Substitutions in a 70-residue minibinder against a putative sensor protein from Flavobacterium frigoris

The target is a putative two-component system sensor protein from Flavobacterium frigoris; the sequence used may be one domain of it.

Target sequence: MRYILYETDNKTVFLGKEINYIKNYIELQKLRLNNIENIFINIHGETRNKYMEPLLLISFIENAFKYGTDYKGVAYVKIKITITDAILDF

Starting design: MDKEKFKKEVEKQLKEYEEKLKKFGLDEEAEEFSEEILKSVDDDEDAFVIDLSLILKFSFLLRQSRLKKQ

Predicted structure:
């Protein structure tokens, strides 16, 4: 699936929805891999009343798994997402 | 597993996002955030690291800029 990065109408998505999509993607990758001991996912903070550009975070995560997984199915990936009150205008 | 290629791809993605921010006069902020994200890619020699906190901050800032312009 190919997506288009440019915006034409200012659509946004609920942050919690994007985070859930990311978590589901990561779980699917874990099911397909042979060794997940070196996958570290650190998602902290509240998603309530926060909105973001659609499909932004997932593209970076897909690339991390693409390059961070070897031919034996061993992944070395660290993903950090910190949701702080410093980005507050709900 | 090619960390150098991963970093190049991250740079490419960040430049596309920077172009969006430049339209709103946020050039310096965009460059500063991009540099910090790219530094985080090099924080662990044995892992493919991506810290998305600053990218999320970009997204919120861009959204706020669009809303306040009205």
């Amino acid at each position: 699936m190919r997506y288009i990065l440019y915006e034409t109408d200012n659509k946004t998505v609920f942050l919690g929805k994007e985070i859930n999509y990311i978590k589901n993607y990561i779980e699917l990758q874990k099911l397909r891999l042979n060794n997940i001991e070196n996958i570290f996912i650190n998602i902290h903070g509240e998603t309530r009343n926060k909105y973001m550009e659609p499909l932004l975070l997932i593209s970076f995560i897909e690339n991390a798994f693409k390059y961070g997984t070897d031919y034996k199915g061993v992944a070395y990936v660290k993903i950090k997402i910190t949701i702080t009150d410093a980005i507050l205008d709900f | 597993m090619d960390k150098e290629k991963f970093k190049k791809e991250v740079e490419k993605q960040l430049k596309e996002y920077e172009e969006k921010l430049k339209k709103f006069g946020l050039d310096e902020e965009a460059e500063e955030f991009s540099e910090e994200i790219l530094k985080s890619v090099d924080d662990d020699e044995d892992a493919f690291v991506i810290d998305l906190s600053l990218i999320l901050k970009f997204s919120f800032l861009l959204r706020q800029s669009r809303l306040k312009k009205q």

Every structure and every binding effect described here is computed, not measured, and whether any of these designs really binds is unknown.

In the predicted complex, the starting design places two helices and a short strand on the target. The binder's first helix lies along the target's Leu56, Phe60, Asn63 and Tyr67, with binder Gln13 hydrogen-bonded to target Ser59 and Asn63. The binder's strand, around Phe48 to Ile50, runs beside the target strand that holds Tyr76, Lys78 and Lys80, joined to it by backbone-to-backbone hydrogen bonds. Just before it, binder Asp44 forms a salt bridge with target Lys78. The binder's third helix begins at Ser53, hydrogen-bonded to target Thr82, and crosses target Leu15, Met52 and Glu53. Each design below changes the template, meaning the best design so far.

1. Carrying p.Lys68Val, the binder is predicted to bind the target about as before. Lys68 sits near the end of the third helix and has no steady contact with the target; Val68 has none either. Elsewhere, binder Val10 loses its contact with target Phe60. The likely reason for the even result is that position 68 lies outside the working interface. The template is unchanged.

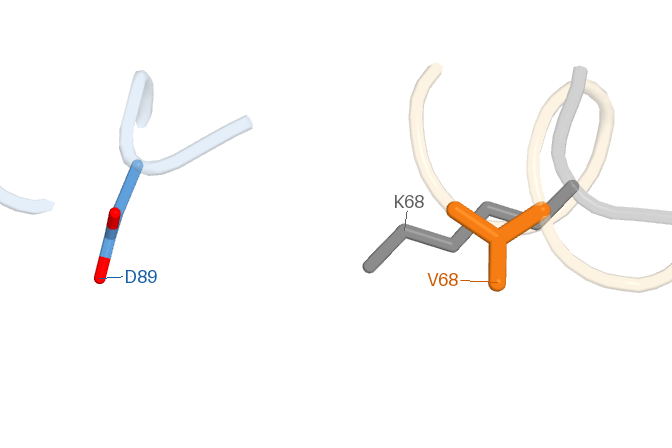
Close-up of p.Lys68Val, with the old side chain in gray, the new one in orange and target residue Asp89 in blue. Dashes in these pictures mark polar contacts in a single prediction; the text goes by what most predictions agree on, which may be fewer bonds.

2. Substitution set p.Met1Phe, p.Asp44Gln and p.Lys57Ile; standing against the template: predicted to underperform it by a wide margin. In the template, Met1 touches target Thr69, Asp70 and Tyr76, Asp44 pairs with target Lys78, and Lys57 has no steady contact. The new complex is not predicted reliably enough to read its contacts. One plausible factor is that glutamine has no charge to offer Lys78, but the three changes are not separated. The template stays.

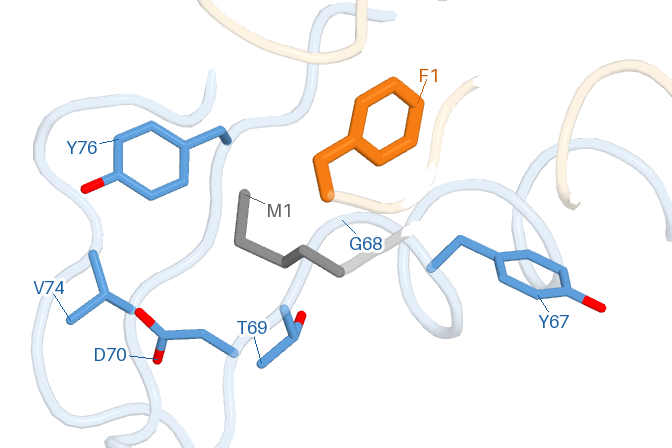
Close-up of p.Met1Phe, laid onto the earlier design's pose, with target residues including Tyr67, Asp70 and Tyr76.

3. What p.Lys5Leu, p.Ile50Glu and p.Lys57Leu together do to predicted binding is weaken it severely. Lys5 rests against target Tyr67, and Lys57 again has no steady contact. Ile50, in the strand, lies against target Phe60 and Ile79, while its backbone bonds to Lys78 and Lys80. No dependable placement is predicted for the variant. Glutamate would put a negative charge where an apolar side chain meets apolar neighbors, a probable cost, though the set leaves the blame unassigned. The template stays.

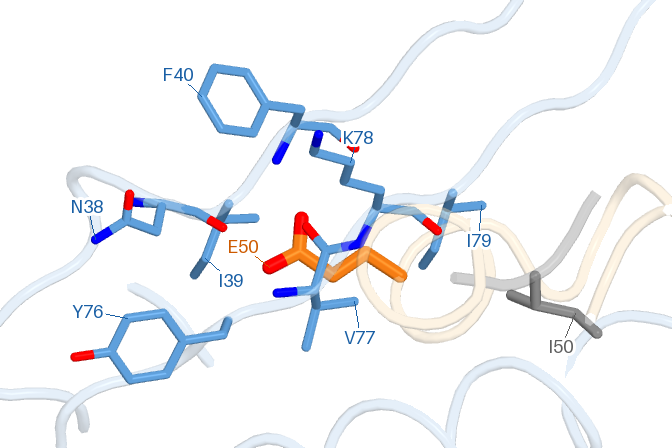
Close-up of p.Ile50Glu, laid onto the earlier design's pose, with target residues including Phe40, Lys78 and Ile79.

4. When p.Leu56Ile is introduced into the template, binding to the target is predicted to improve. Leu56, in the third helix, touches target Leu15, Met52 and Ile83. Ile56 keeps Leu15 and Met52 and exchanges Ile83 for Leu57. Nearby, binder Ser53 loses its hydrogen bond to the Thr82 side chain. The gain probably reflects a better fit of the branched side chain in this apolar pocket, since the number of neighbors does not grow. This design becomes the template.

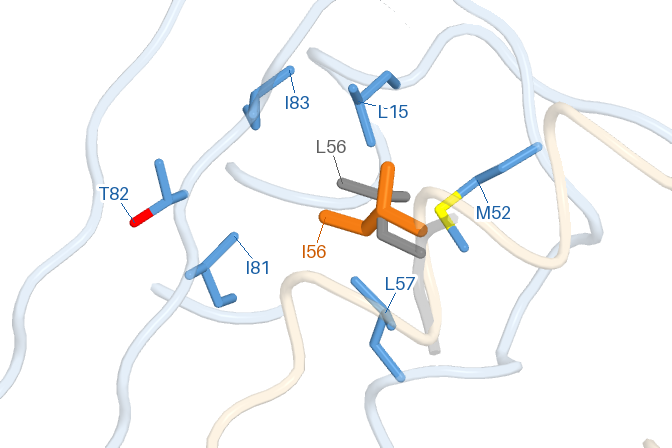
Close-up of p.Leu56Ile, with target residues including Leu15, Met52, Leu57 and Ile83.

5. Carrying p.Leu14Gly, p.Lys57Thr and p.Leu62Ile, the binder is predicted to bind the target less readily. Leu14, in the first helix, lies against target Phe60, which Gly14 only grazes. Lys57 loses a marginal touch on target Thr84, and residue 62 stays at the edge of target Glu53 in either form. Binder Phe60 gains target Tyr51, while Ile56 loses target Leu15. The missing apolar side chain at position 14 is the likeliest cost, but no design here tests it alone. The template stays.

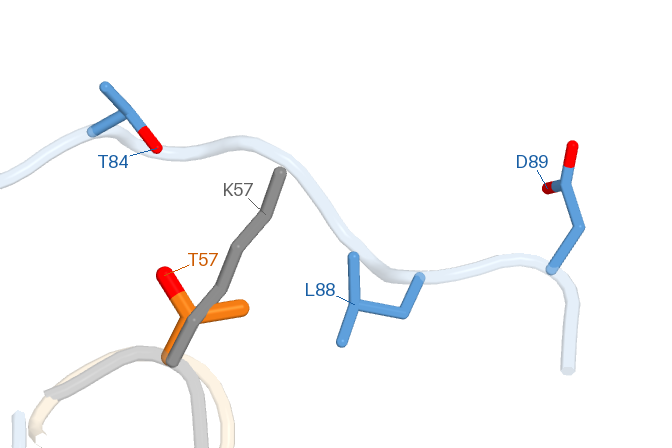
Close-up of p.Lys57Thr, with target residues Thr84, Leu88 and Asp89.

6. Substitution p.Lys20Arg; standing against the template: predicted to match it. Lys20, in the first helix, forms a salt bridge with target Glu53, and Arg20 forms the same one. Binder Ile56 loses its contact with target Leu15, without a visible penalty. It appears that either positive side chain answers the acidic Glu53. The template stays.

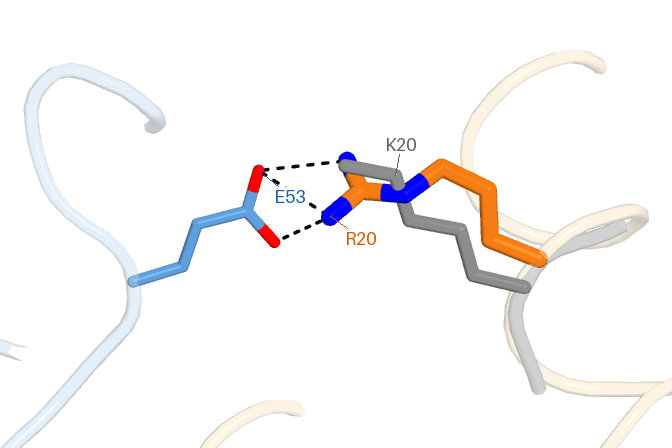
Close-up of p.Lys20Arg, with target residue Glu53.

7. What p.Asp44Glu does to predicted binding is weaken it. The charge is conserved, and Glu44 still forms the salt bridge with target Lys78. Other contacts even appear: binder Phe60 with target Leu15, binder Leu61 with target Leu88, and binder Arg66 with target Glu53. Only the contact between binder Ile56 and target Leu15 disappears, and the preceding design loses that too without harm. The contacts therefore do not explain the drop. The template stays.

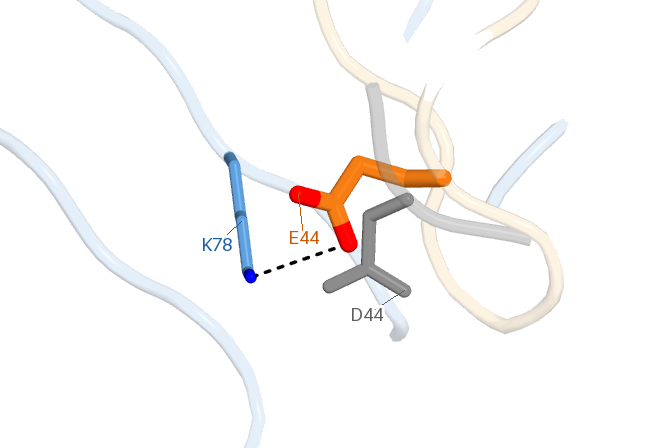
Close-up of p.Asp44Glu, with target residue Lys78.

8. When p.Tyr17Phe is introduced into the template, binding to the target is predicted to be essentially unchanged. Tyr17, in the first helix, touches target Leu56; Phe17 touches the adjacent Leu55 instead. Binder Lys20 loses its salt bridge with target Glu53, and binder Ile55 loses target Leu56. In return, binder Leu62 and Arg66 reach Glu53, and binder Phe60 reaches Met52. The tyrosine hydroxyl seems dispensable here, as the ring alone serves beside leucines. The template stays.

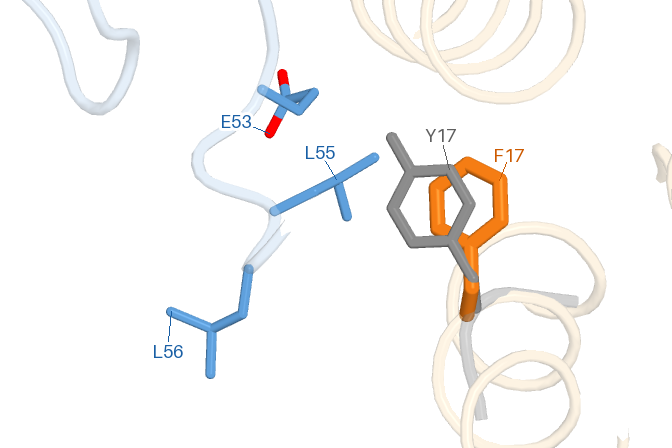
Close-up of p.Tyr17Phe, with target residues Glu53, Leu55 and Leu56.

9. Carrying p.Glu9Tyr, p.Asp44Leu and p.Phe48Tyr, the binder is predicted to bind the target far less readily. In the template, Glu9 lies against target Tyr67, and Asp44 pairs with target Lys78. Phe48 covers target Tyr67 and Gly68, while its backbone bonds to Tyr76 and Lys78. The variant's position on the target is too uncertain to describe. Leucine cannot form a salt bridge with Lys78, which may contribute, but the effects of the three changes remain entangled. The template stays.

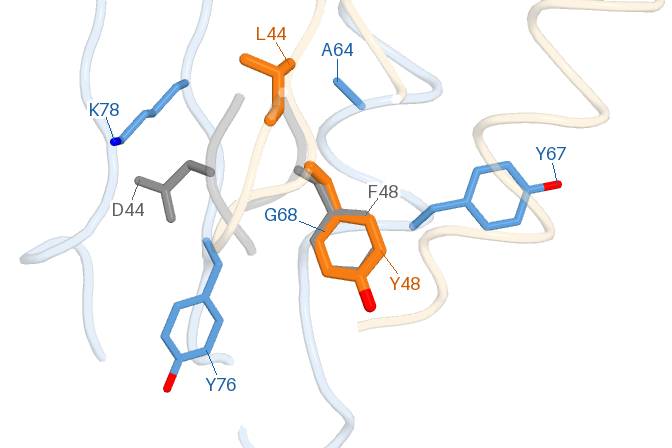
Close-up of p.Phe48Tyr and p.Asp44Leu, with target residues including Tyr67, Gly68, Tyr76 and Lys78.

10. Substitution p.Phe48Ala; standing against the template: predicted to outperform it. Position 48 is in the binder's strand. The phenylalanine ring touches target Tyr67 and Gly68; the alanine touches target Ala64 instead. The backbone hydrogen bonds to Tyr76 and Lys78 persist, and neighboring Ala47 gains Tyr76, while Ile56 loses Leu15. A small side chain seems to suit this spot better than a bulky ring, with the strand pairing intact. This design becomes the template.

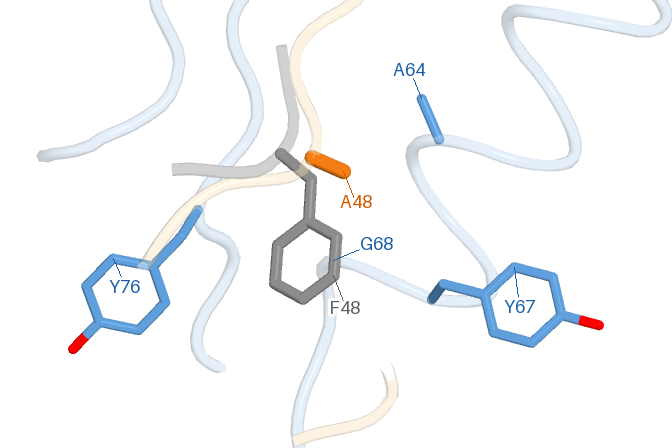
Close-up of p.Phe48Ala, with target residues Ala64, Tyr67, Gly68 and Tyr76.

11. What p.Lys5Leu, p.Ser59Tyr and p.Arg66Lys together do to predicted binding is leave it about as it is. Leu5 rests against target Tyr67, as Lys5 does. In the third helix, Tyr59 keeps the contact of Ser59 with target Met52 and adds Glu53, whereas Lys66 loses the contact that Arg66 makes with target Asp9. Small gains and losses may cancel, but the set cannot show whether they do. The template stays.

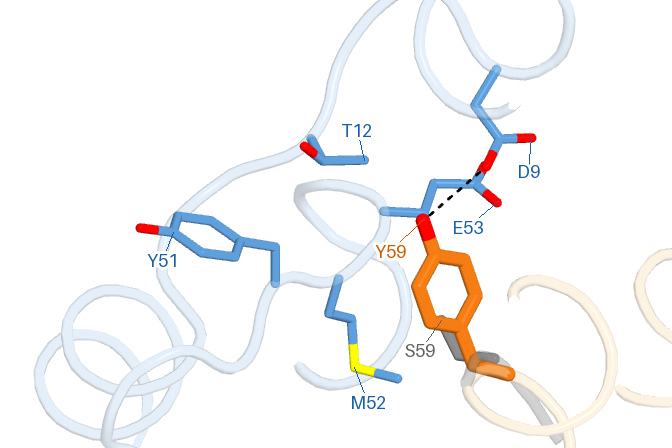
Close-up of p.Ser59Tyr, with target residues including Asp9, Tyr51, Met52 and Glu53.

12. When p.Glu9Gly is introduced into the template, binding to the target is predicted to be essentially unchanged. Glu9, in the first helix, lies against target Asn63 and Tyr67; Gly9 merely grazes Asn63. Binder Gln13 gives up its hydrogen bonds to target Ser59 and Asn63, keeping only a looser touch on Ser59. Meanwhile, the backbones of binder Asp2 and Phe6 gain hydrogen bonds, to the backbone of Tyr67 and to Asn63 respectively. These new bonds may offset the losses. The template stays.

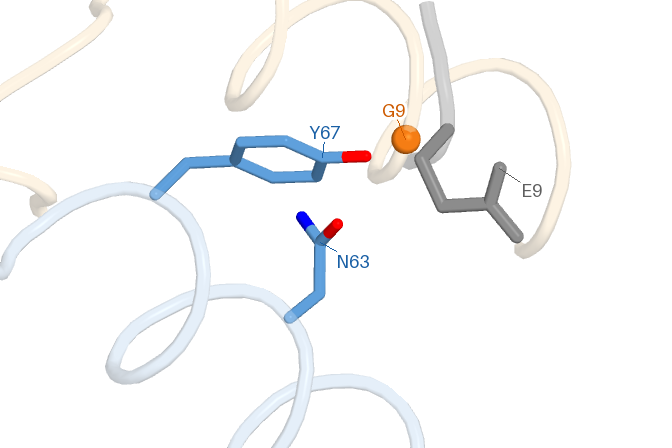
Close-up of p.Glu9Gly, with target residues Asn63 and Tyr67.

13. Carrying p.Ala48Lys, the binder is predicted to bind the target far less readily. Lys48 retains the contact with target Ala64 and both backbone hydrogen bonds, and it adds Tyr67 and Gly68. More contact thus accompanies a much poorer result. A long, charged side chain is probably costly in this cramped place, where alanine also does better than phenylalanine. The template stays.

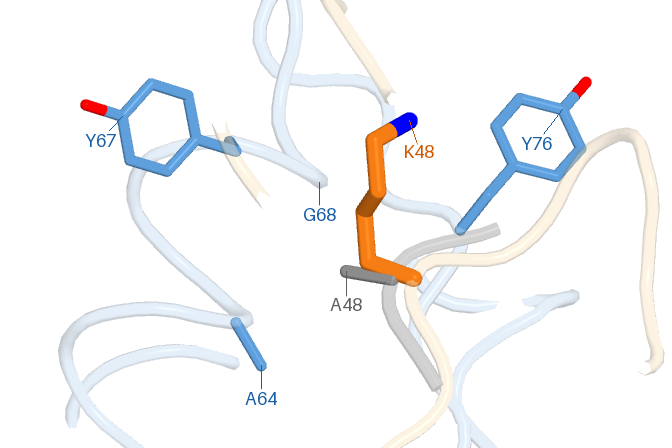
Close-up of p.Ala48Lys, with target residues Ala64, Tyr67, Gly68 and Tyr76.

14. Substitution set p.Gln13Asn, p.Glu28Lys and p.Ile55Val; standing against the template: predicted to match it. Asn13 still touches target Ser59 and Phe60 but loses the hydrogen bonds that Gln13 makes to Ser59 and Asn63. Residue 28, in the second helix, is away from the target in both forms. Val55 keeps Leu56, Leu57 and Phe60, as expected of a similar apolar side chain. Binder Arg66 gains a salt bridge with target Glu53, which might compensate for the lost bonds. The template stays.

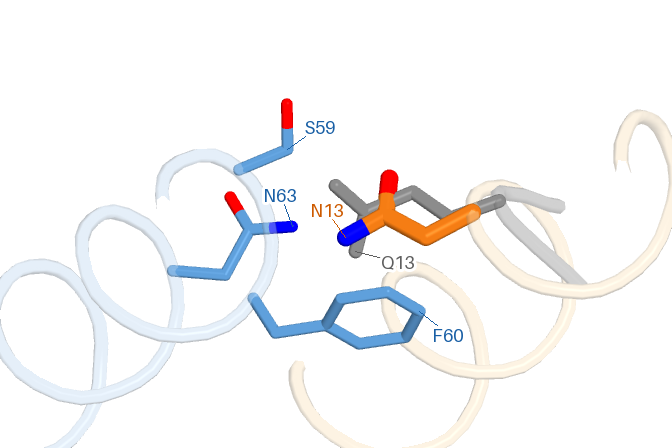
Close-up of p.Gln13Asn, with target residues Ser59, Phe60 and Asn63.

15. What p.Ser53Ala does to predicted binding is weaken it. Ser53, at the start of the third helix, hydrogen-bonds to the backbone of target Thr82 and touches that residue. Ala53 keeps the touch but cannot make the bond. Binder Ile50 also loses target Ile79, while binder Phe60 gains Tyr51 and Arg66 gains Glu53. The lost hydrogen bond is the likely reason for the drop. The template stays.

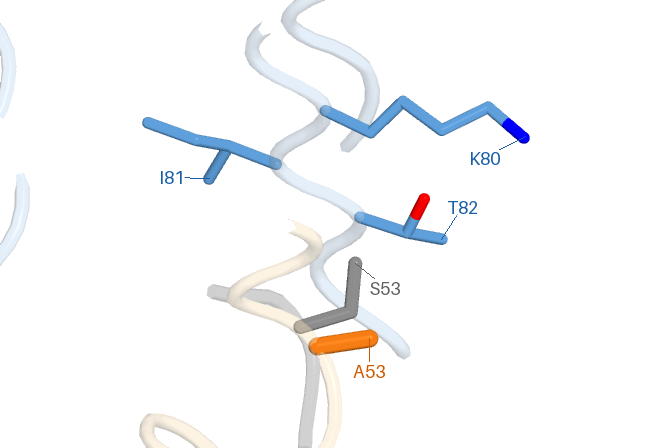
Close-up of p.Ser53Ala, with target residues Lys80, Ile81 and Thr82.

16. When p.Lys5Ile is introduced into the template, binding to the target is predicted to be essentially unchanged. Lys5, early in the first helix, rests against target Tyr67, and Ile5 does the same. The lysine's charge appears unnecessary, since an apolar side chain serves equally well beside the aromatic ring. The template stays.

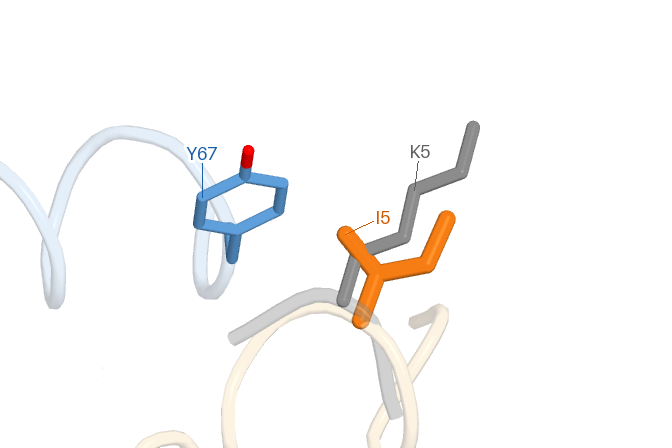
Close-up of p.Lys5Ile, with target residue Tyr67.

17. Carrying p.Asp2Asn, p.Arg63Asn and p.Arg66Lys, the binder is predicted to bind the target more readily. Asn2 gains a backbone-to-backbone hydrogen bond with target Tyr67, which Asp2 only grazes. In the third helix, Asn63 replaces Arg63's loose touch on target Thr12 and Tyr51 with a hydrogen bond to the backbone of Tyr51. Lys66 replaces Arg66's contact with target Asp9 by a hydrogen bond to that residue's backbone. Binder Phe60 also gains Tyr51. The added polar bonds plausibly explain the gain, but it belongs to the set. This design becomes the template.

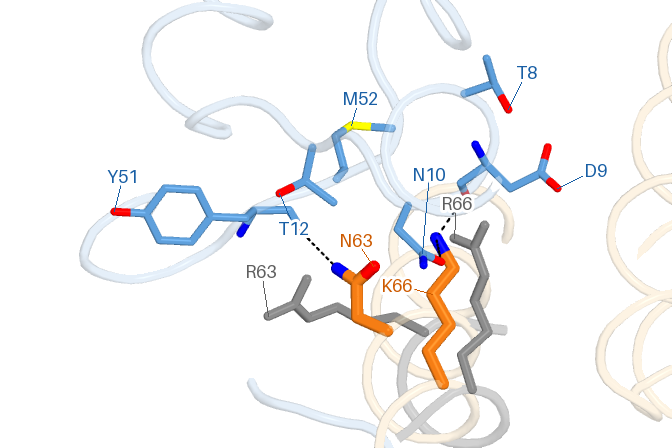
Close-up of p.Arg66Lys and p.Arg63Asn, with target residues including Asp9, Thr12 and Tyr51.

The last design is the best overall, predicted to bind far better than the starting design, with a confidently modeled interface. It carries p.Asp2Asn, p.Phe48Ala, p.Leu56Ile, p.Arg63Asn and p.Arg66Lys.

Final design: MNKEKFKKEVEKQLKEYEEKLKKFGLDEEAEEFSEEILKSVDDDEDAAVIDLSLIIKFSFLLNQSKLKKQ

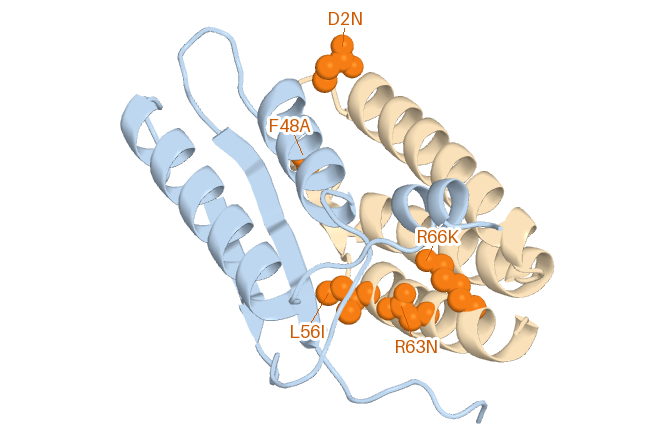
The whole final complex, with the target in pale blue, the binder in pale orange and the side chains that differ from the start as orange spheres.

What this target wants from a binder

The predictions favor a strand that pairs through its backbone with target Tyr76, Lys78 and Lys80, carrying a small side chain at position 48. Alanine does better there than phenylalanine, and lysine does much worse despite touching more of the target. At position 50, an apolar side chain suits target Phe60 and Ile79; glutamate appears only in a set that fares badly.

At the start of the third helix, the predictions favor serine at position 53, which bonds to the backbone of Thr82, and isoleucine over leucine at position 56, against Met52 and Leu57. Aspartate is favored at position 44, opposite Lys78: glutamate alone is worse, and the uncharged replacements occur only in failing sets. Leucine at position 14, against Phe60, looks worth keeping, though glycine there is untested alone.

Some positions are forgiving. Position 5 accepts lysine or isoleucine beside Tyr67, position 9 accepts glycine, position 17 needs no hydroxyl, and position 20 accepts either lysine or arginine opposite Glu53. At the rim, asparagine at positions 2 and 63 with lysine at 66 is favored as a group; lysine 66 also occurs in a set that changes nothing, so its own share is unknown.

The main things to avoid are bulk or charge at position 48 and the loss of the hydrogen bond at position 53. Counting contacts is a poor guide by itself: two designs gain contacts and are still predicted to bind less well.